Editing a nanobody against a Planococcus molybdate metabolism regulator

The target is a molybdate metabolism regulator from Planococcus, possibly a single domain of it. The site consists mostly of beta strands and their connecting loops. Every structure and every conclusion about binding here comes from computational prediction, not measurement.

Target sequence: MEKSLVCITAYSNKFWKIKAQGNVFIVLYGKIGSGGSVNTKEFPSEELCLKEAYKLIDSKLKKGYRESDQEEEWSSRFSQKLDNLK

Starting nanobody sequence: EVQLQASGGGFVQPGGSLRLSCAASGSGSSLRTVGWFRQAPGKEREFVSAIIAGTREISYYADSVKGRFTISRDNSKNTVYLQMNSLRAEDTATYYCAPNKQMNVNRDEDYWGQGTQVTVSS

Predicted structure:
Amino acid sequence: MEKSLVCITAYSNKFWKIKAQGNVFIVLYGKIGSGGSVNTKEFPSEELCLKEAYKLIDSKLKKGYRESDQEEEWSSRFSQKLDNLK
Amino acid sequence: EVQLQASGGGFVQPGGSLRLSCAASGSGSSLRTVGWFRQAPGKEREFVSAIIAGTREISYYADSVKGRFTISRDNSKNTVYLQMNSLRAEDTATYYCAPNKQMNVNRDEDYWGQGTQVTVSS
Repeated sequence: MEKSLVCITAYSNKFWKIKAQGNVFIVLYGKIGSGGSVNTKEFPSEELCLKEAYKLIDSKLKKGYRESDQEEEWSSRFSQKLDNLK
Repeated sequence: EVQLQASGGGFVQPGGSLRLSCAASGSGSSLRTVGWFRQAPGKEREFVSAIIAGTREISYYADSVKGRFTISRDNSKNTVYLQMNSLRAEDTATYYCAPNKQMNVNRDEDYWGQGTQVTVSS
């Protein structure tokens, strides 16, 4: 499971990314354009890891972060290519 | 705190390859979490890649290196490797590895150590 979020306002220009696999997740975050900082967390179970990861994602969304997934951007380009083939 | 040593840097032409190594000094500690960071002159230190042991090993890459770099672990040697392929001039930097679960690019210079220099130039 992987998510990319951004918070771009008059007072904020930040990214926040998470990848969860097994009983561990990794978070990369910082100012957009910077190298960022990394935080990792290990859990007693894979179920708890995913639960806590989604809890963090929900918390960020409530704070005004929005998704900026590269997969969504790639999917949009893919849809354009499919339309061109019609 | 385990002290890590990065090595394997050098001079390479664009499109070339290098493999960096990160090994623990001192005995008895298993490398569960290792992150690679880099810093070019006049720029902020930035995240490159990380590997984390868990129930399923997880690897993560900065977008700028995804598809070109591969992080791996050799448990028998307690060593983490960063295989760098298709190198570009913008990959020129001092590369550092770090062991703990919080890898803040703004940590003290003592935390980062000396690193290993990678120079990509024709």

Numbering is sequential along each chain, not by an antibody scheme. Edits are always in the nanobody, and residues belong to it unless marked as the target's. Each mutant is compared with the reference, the best design so far.

At the start, the CDR2 loop covers target Val24 and Ile26, while CDR3 makes backbone hydrogen bonds with target Val38 and Thr40.

What does p.Ile52Asp+p.Thr55Trp do in CDR2? Predicted affinity is far lower, and the complex cannot be modelled reliably. Ile52 rests against target Val24, Ile26 and Thr40, and Thr55 hydrogen-bonds to target Asn23 and Glu46. A charge on that greasy patch and a bulky ring at the polar spot could both be costly.

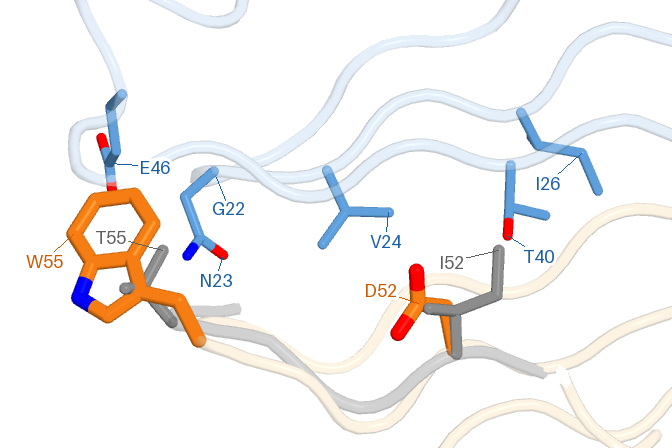
p.Ile52Asp+p.Thr55Trp overlaid on the earlier pose near target Asn23, Val24, Ile26 and Glu46, with old side chains gray, new ones orange and target residues blue. Only one of the repeated predictions is pictured each time, with dashes for its possible hydrogen bonds; some don't hold up in repeat predictions, and the text doesn't count them.

How does p.Ala53Ile+p.Arg56Leu fare? It ranks worse. Leu56 keeps arginine's contacts with target Gln21 and Gly22, but Ile53 loses alanine's faint touch on target Val24. Hydrogen bonds from Thr55 to target Glu46 and Glu57 to target Gln21 disappear, suggesting a shifted loop.

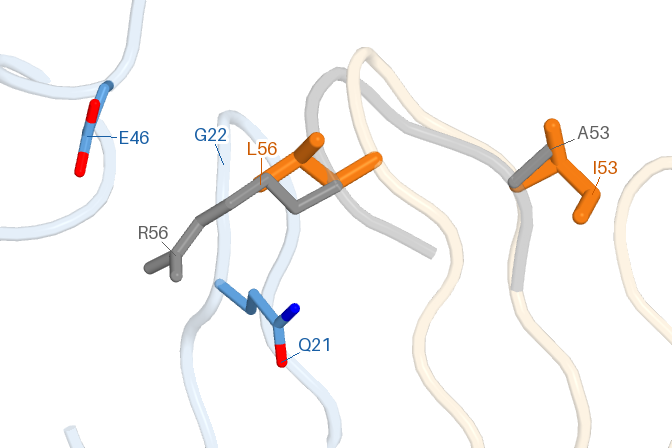
p.Ala53Ile+p.Arg56Leu with target Gln21, Gly22 and Glu46.

What follows from p.Ile58Leu+p.Gln102Asn? This mutant is predicted to bind far better and becomes the reference. Leu58 keeps target Lys19, Gln21 and Val24 and adds Ala20 and Ile26, while Arg56 gains a salt bridge to target Glu46. CDR3 position 102 only grazes the target either way, so leucine's fit, with its branch farther from the backbone, is the likelier cause.

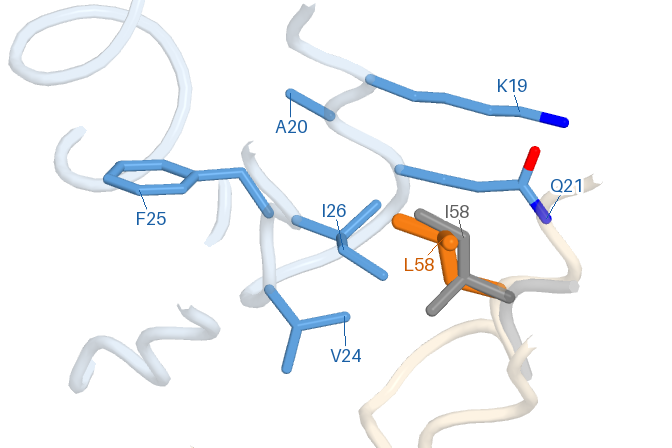
p.Ile58Leu with target Lys19, Ala20, Gln21, Val24 and Ile26.

Does p.Arg107Gly+p.Asp108Gly matter? It is predicted to be tolerated, ranking about level, and the reference stays. Neither CDR3 position holds a lasting target contact before or after.

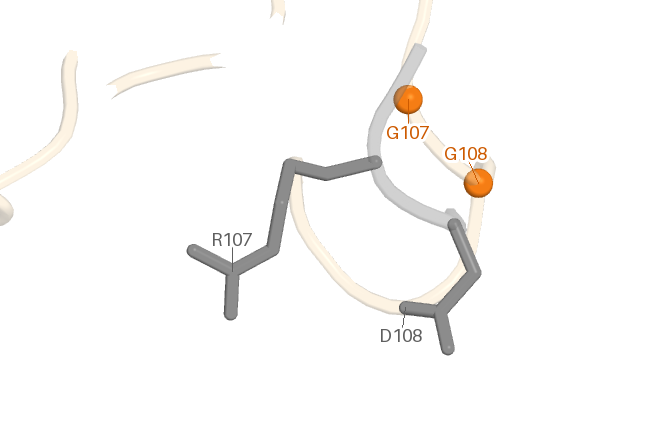
p.Arg107Gly+p.Asp108Gly, with the old binder overlaid on the new pose and no target residue near enough to draw.

What about p.Thr33Lys+p.Ala50Val? The pair is predicted to impair binding. Both positions previously just brush the target; now Lys33 in CDR1 hydrogen-bonds to target Thr40 and Val50 meets target Ile26. However, Ile52 loses target Ile26, Leu58 loses target Val24, and Met103 loses its backbone bond to target Val38. The new contacts seem to displace more useful ones.

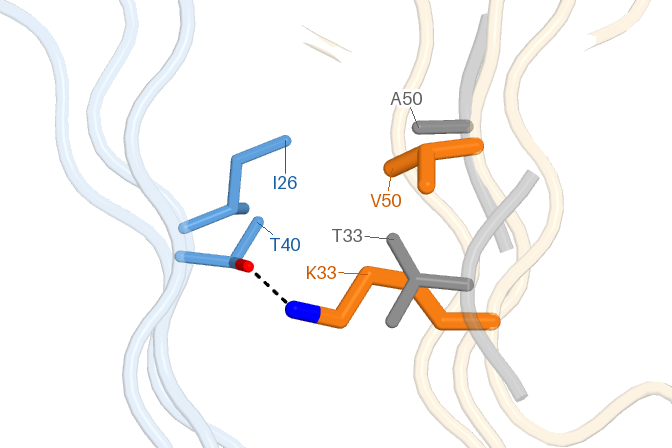
p.Thr33Lys+p.Ala50Val with target Ile26 and Thr40.

Where does p.Thr55Ser+p.Arg56Asn land? Its predicted affinity is lower. Ser55 still bonds to target Asn23 but not Glu46, and Asn56 keeps target Gln21 while losing Gly22 and the salt bridge. Releasing target Glu46 from both positions plausibly explains the drop.

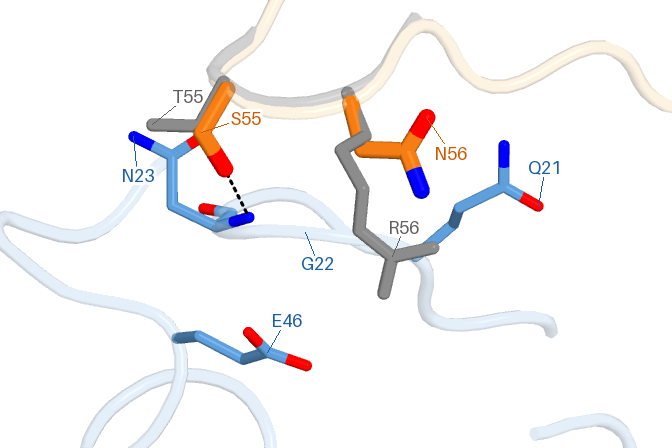
p.Thr55Ser+p.Arg56Asn with target Gln21, Gly22, Asn23 and Glu46.

How does p.Ala50Ile+p.Thr55His compare? It ranks worse. His55 retains only part of threonine's bonding to target Asn23 and none to target Glu46. Ile50 reaches target Ile26, but Ile52 again loses it, hinting that larger residues at 50 crowd their neighbour. Met103 also loses side-chain packing with target Val38.

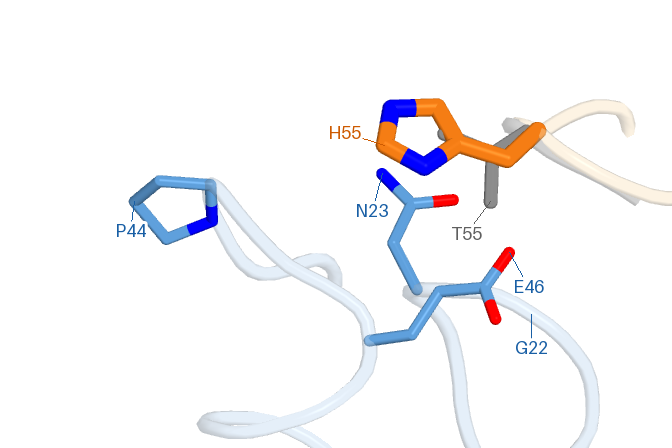
p.Thr55His with target Gly22, Asn23 and Glu46.

What happens with p.Ile52Glu+p.Leu58Arg? It is predicted to be severely damaging, leaving no trustworthy placement of the nanobody. Both original side chains cover target Val24 and Ile26, where charged replacements would probably shed water for little return.

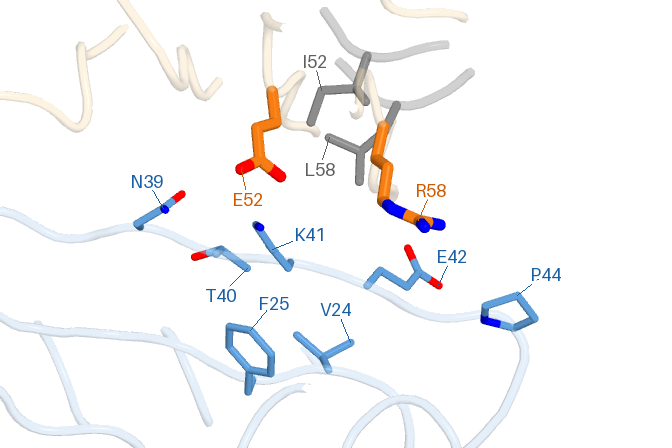
p.Ile52Glu+p.Leu58Arg with target Val24, Phe25, Thr40 and Glu42.

And p.Thr33Ile+p.Ile52Lys? Predicted affinity is far lower, and the binding mode is uncertain. Thr33 has only a marginal contact with target Thr40 to lose, so suspicion falls on position 52, where charge of either sign appears ill suited to the hydrophobic patch.

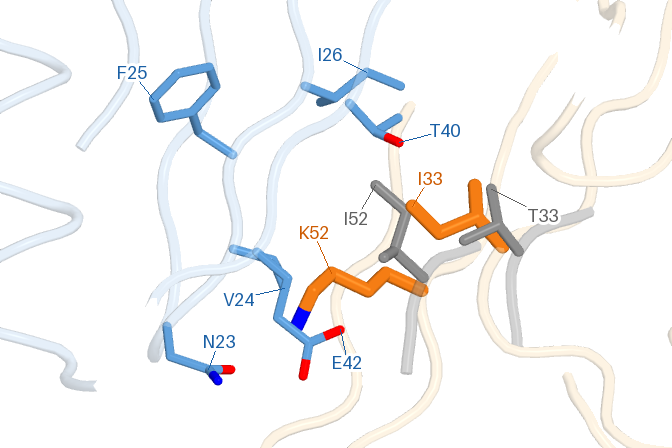
p.Thr33Ile+p.Ile52Lys overlaid on the earlier pose near target Val24, Ile26 and Thr40.

What is the effect of p.Thr55Ser+p.Leu58Ile? The mutant is predicted to bind far worse. Ser55 keeps threonine's hydrogen bonds this time, but Ile58 no longer reaches target Ile26, and Arg56 slips off target Gln21. This supports a preference for leucine at 58, although serine may contribute.

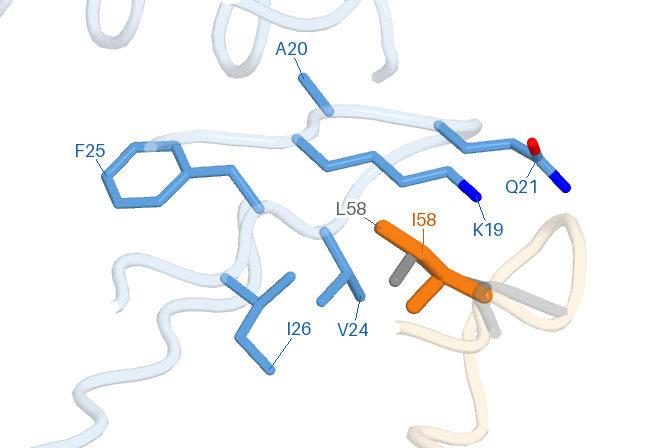
p.Leu58Ile with target Lys19, Gln21, Val24 and Ile26.

How does p.Ile52Leu+p.Val105Pro turn out? It is predicted to be advantageous and becomes the reference. Leu52 keeps target Val24, Ile26 and Thr40, while Pro105 trades valine's packing against target Gly36 for light contact with Gly36 and Ser37. Framework Phe47 gains target Ile26, and Met103 loses packing with target Val38. A snugger leucine or a stiffer CDR3 could be responsible.

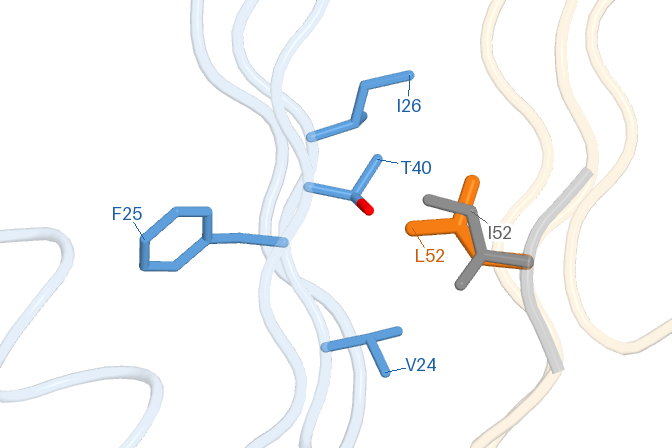
p.Ile52Leu with target Val24, Ile26 and Thr40.

What comes of p.Leu52Phe+p.Leu58Gln? It ranks far worse, with no dependable model of the complex. Both leucines cover target Val24 and Ile26. Phenylalanine is hydrophobic but perhaps too bulky, and glutamine brings a polar amide to that nonpolar surface.

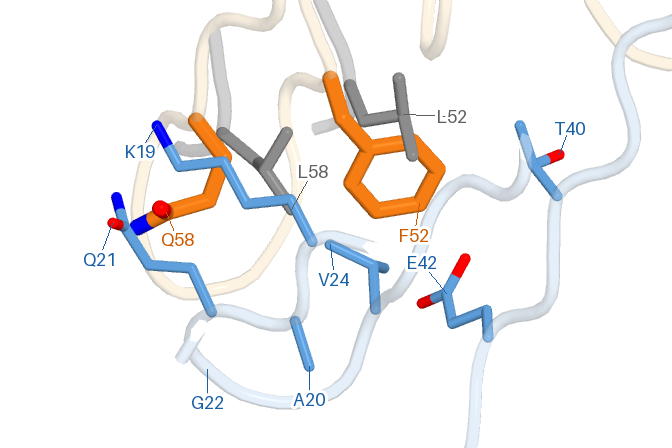
p.Leu52Phe+p.Leu58Gln overlaid on the earlier pose near target Lys19, Gln21, Val24 and Thr40.

What does p.Asn100Gly+p.Asp110Ala do in CDR3? It is predicted to improve binding and is carried forward. Gly100 gives up most of asparagine's contact with target Thr40, and position 110 stays out of steady contact. Pro105 settles against target Ser37, while Phe37 loses target Val38 and Phe47 loses target Ile26. These contacts do not readily explain the gain.

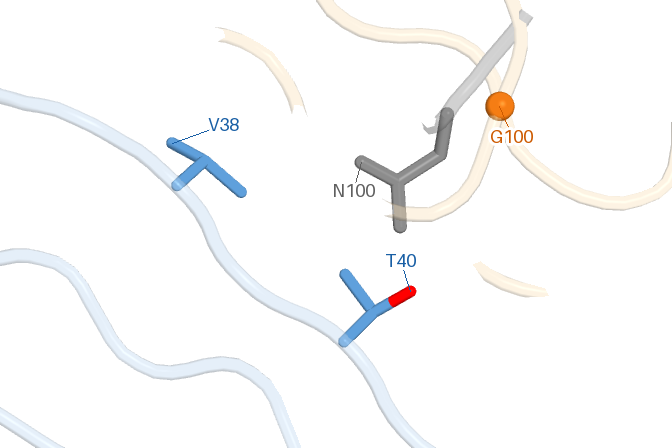
p.Asn100Gly with target Val38 and Thr40.

How about p.Leu52Tyr+p.Glu57Ile? Predicted affinity is far lower. Tyr52 gains a hydrogen bond to target Glu42 but abandons target Ile26, and Ile57 loses the backbone bond to target Gln21. Despite new contacts elsewhere, Thr55, Arg56 and Leu58 lose target Glu46, Gln21 and Ala20 respectively, suggesting that the ring displaces CDR2.

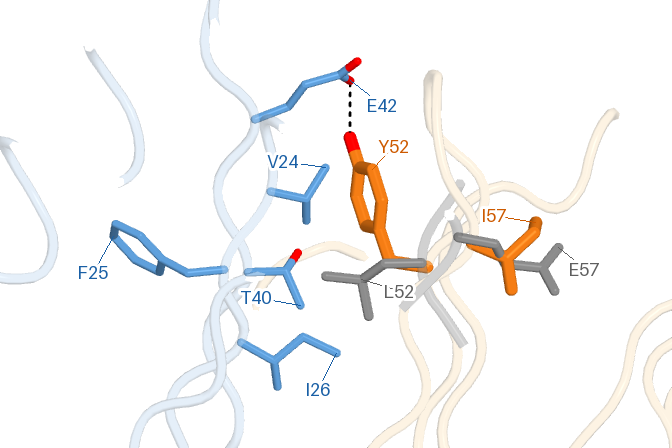
p.Leu52Tyr+p.Glu57Ile with target Val24, Ile26, Thr40 and Glu42.

Where does p.Ala53Val+p.Glu57Ile stand? Predicted binding is essentially unchanged, so the reference stays. Val53 loses a faint contact with target Val24, Ile57 again drops the bond to target Gln21, and Thr55 gains packing against target Glu46. Since Ile57 is tolerated here, Tyr52 probably caused the previous mutant's decline.

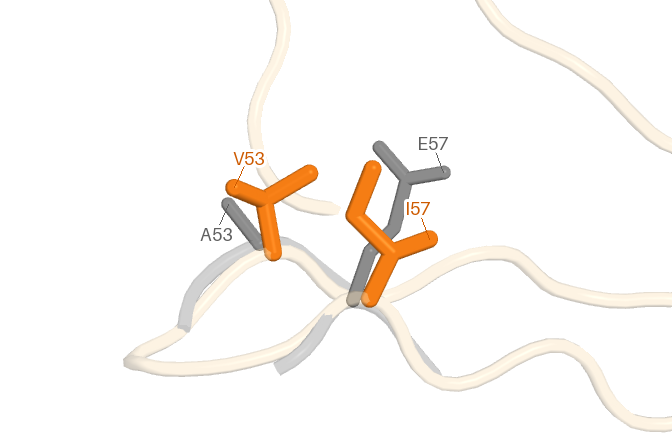
p.Ala53Val+p.Glu57Ile, with no target residue near enough to draw.

What results from p.Thr55Asp+p.Leu58Pro? It is predicted to bind far worse. Asp55 keeps only a backbone bond to target Asn23 and may repel target Glu46. Pro58 retains target Gln21 and Val24 but loses Lys19, Ala20 and Ile26. Thr33 and Phe37 gain contacts, but Arg56 leaves target Gln21 and Gly22, and Phe47 loses its backbone bond to target Gly35.

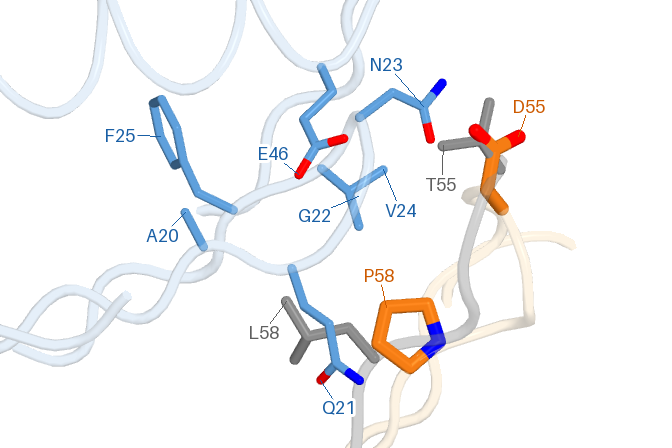
p.Thr55Asp+p.Leu58Pro with target Gln21, Asn23, Val24 and Glu46.

The best design overall carries p.Ile52Leu+p.Ile58Leu+p.Asn100Gly+p.Gln102Asn+p.Val105Pro+p.Asp110Ala. It ranks far better than the start, and its interface is predicted with confidence.

Final sequence: EVQLQASGGGFVQPGGSLRLSCAASGSGSSLRTVGWFRQAPGKEREFVSAILAGTRELSYYADSVKGRFTISRDNSKNTVYLQMNSLRAEDTATYYCAPGKNMNPNRDEAYWGQGTQVTVSS

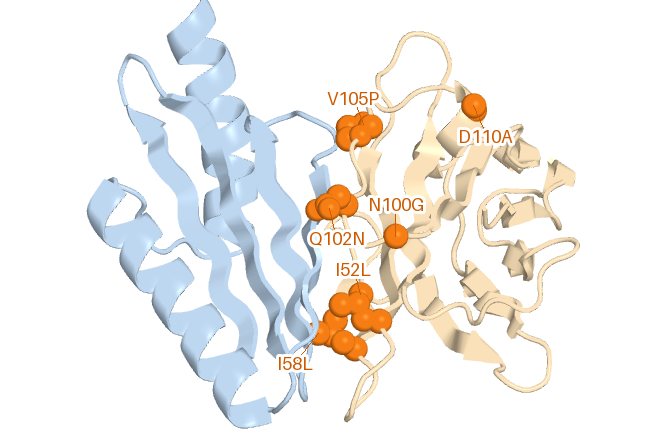
The final complex, with the target pale blue, the nanobody pale orange and side chains that differ from the start as orange spheres.

What does this target want from a binder? Edits came in pairs, so individual preferences are inferred. The predictions favor leucines at 52 and 58 over target Val24 and Ile26, with Phe47 and Tyr60 extending the hydrophobic contact to target Leu28. At the polar edge, they favor Thr55 bonding to target Asn23 and Glu46, and Arg56 pairing with that glutamate.

The final model also keeps CDR3 backbone bonds from Lys101 and Met103 to target Thr40 and Val38, and salt bridges from Arg32, Asp63 and Lys66 to target Glu42, Lys17 and Glu2 respectively. Positions 57, 107 and 108 appear more forgiving. The predictions argue against charged or aromatic residues at 52, polar residues, proline or isoleucine at 58, bulky or acidic residues at 55, and enlarging Ala50.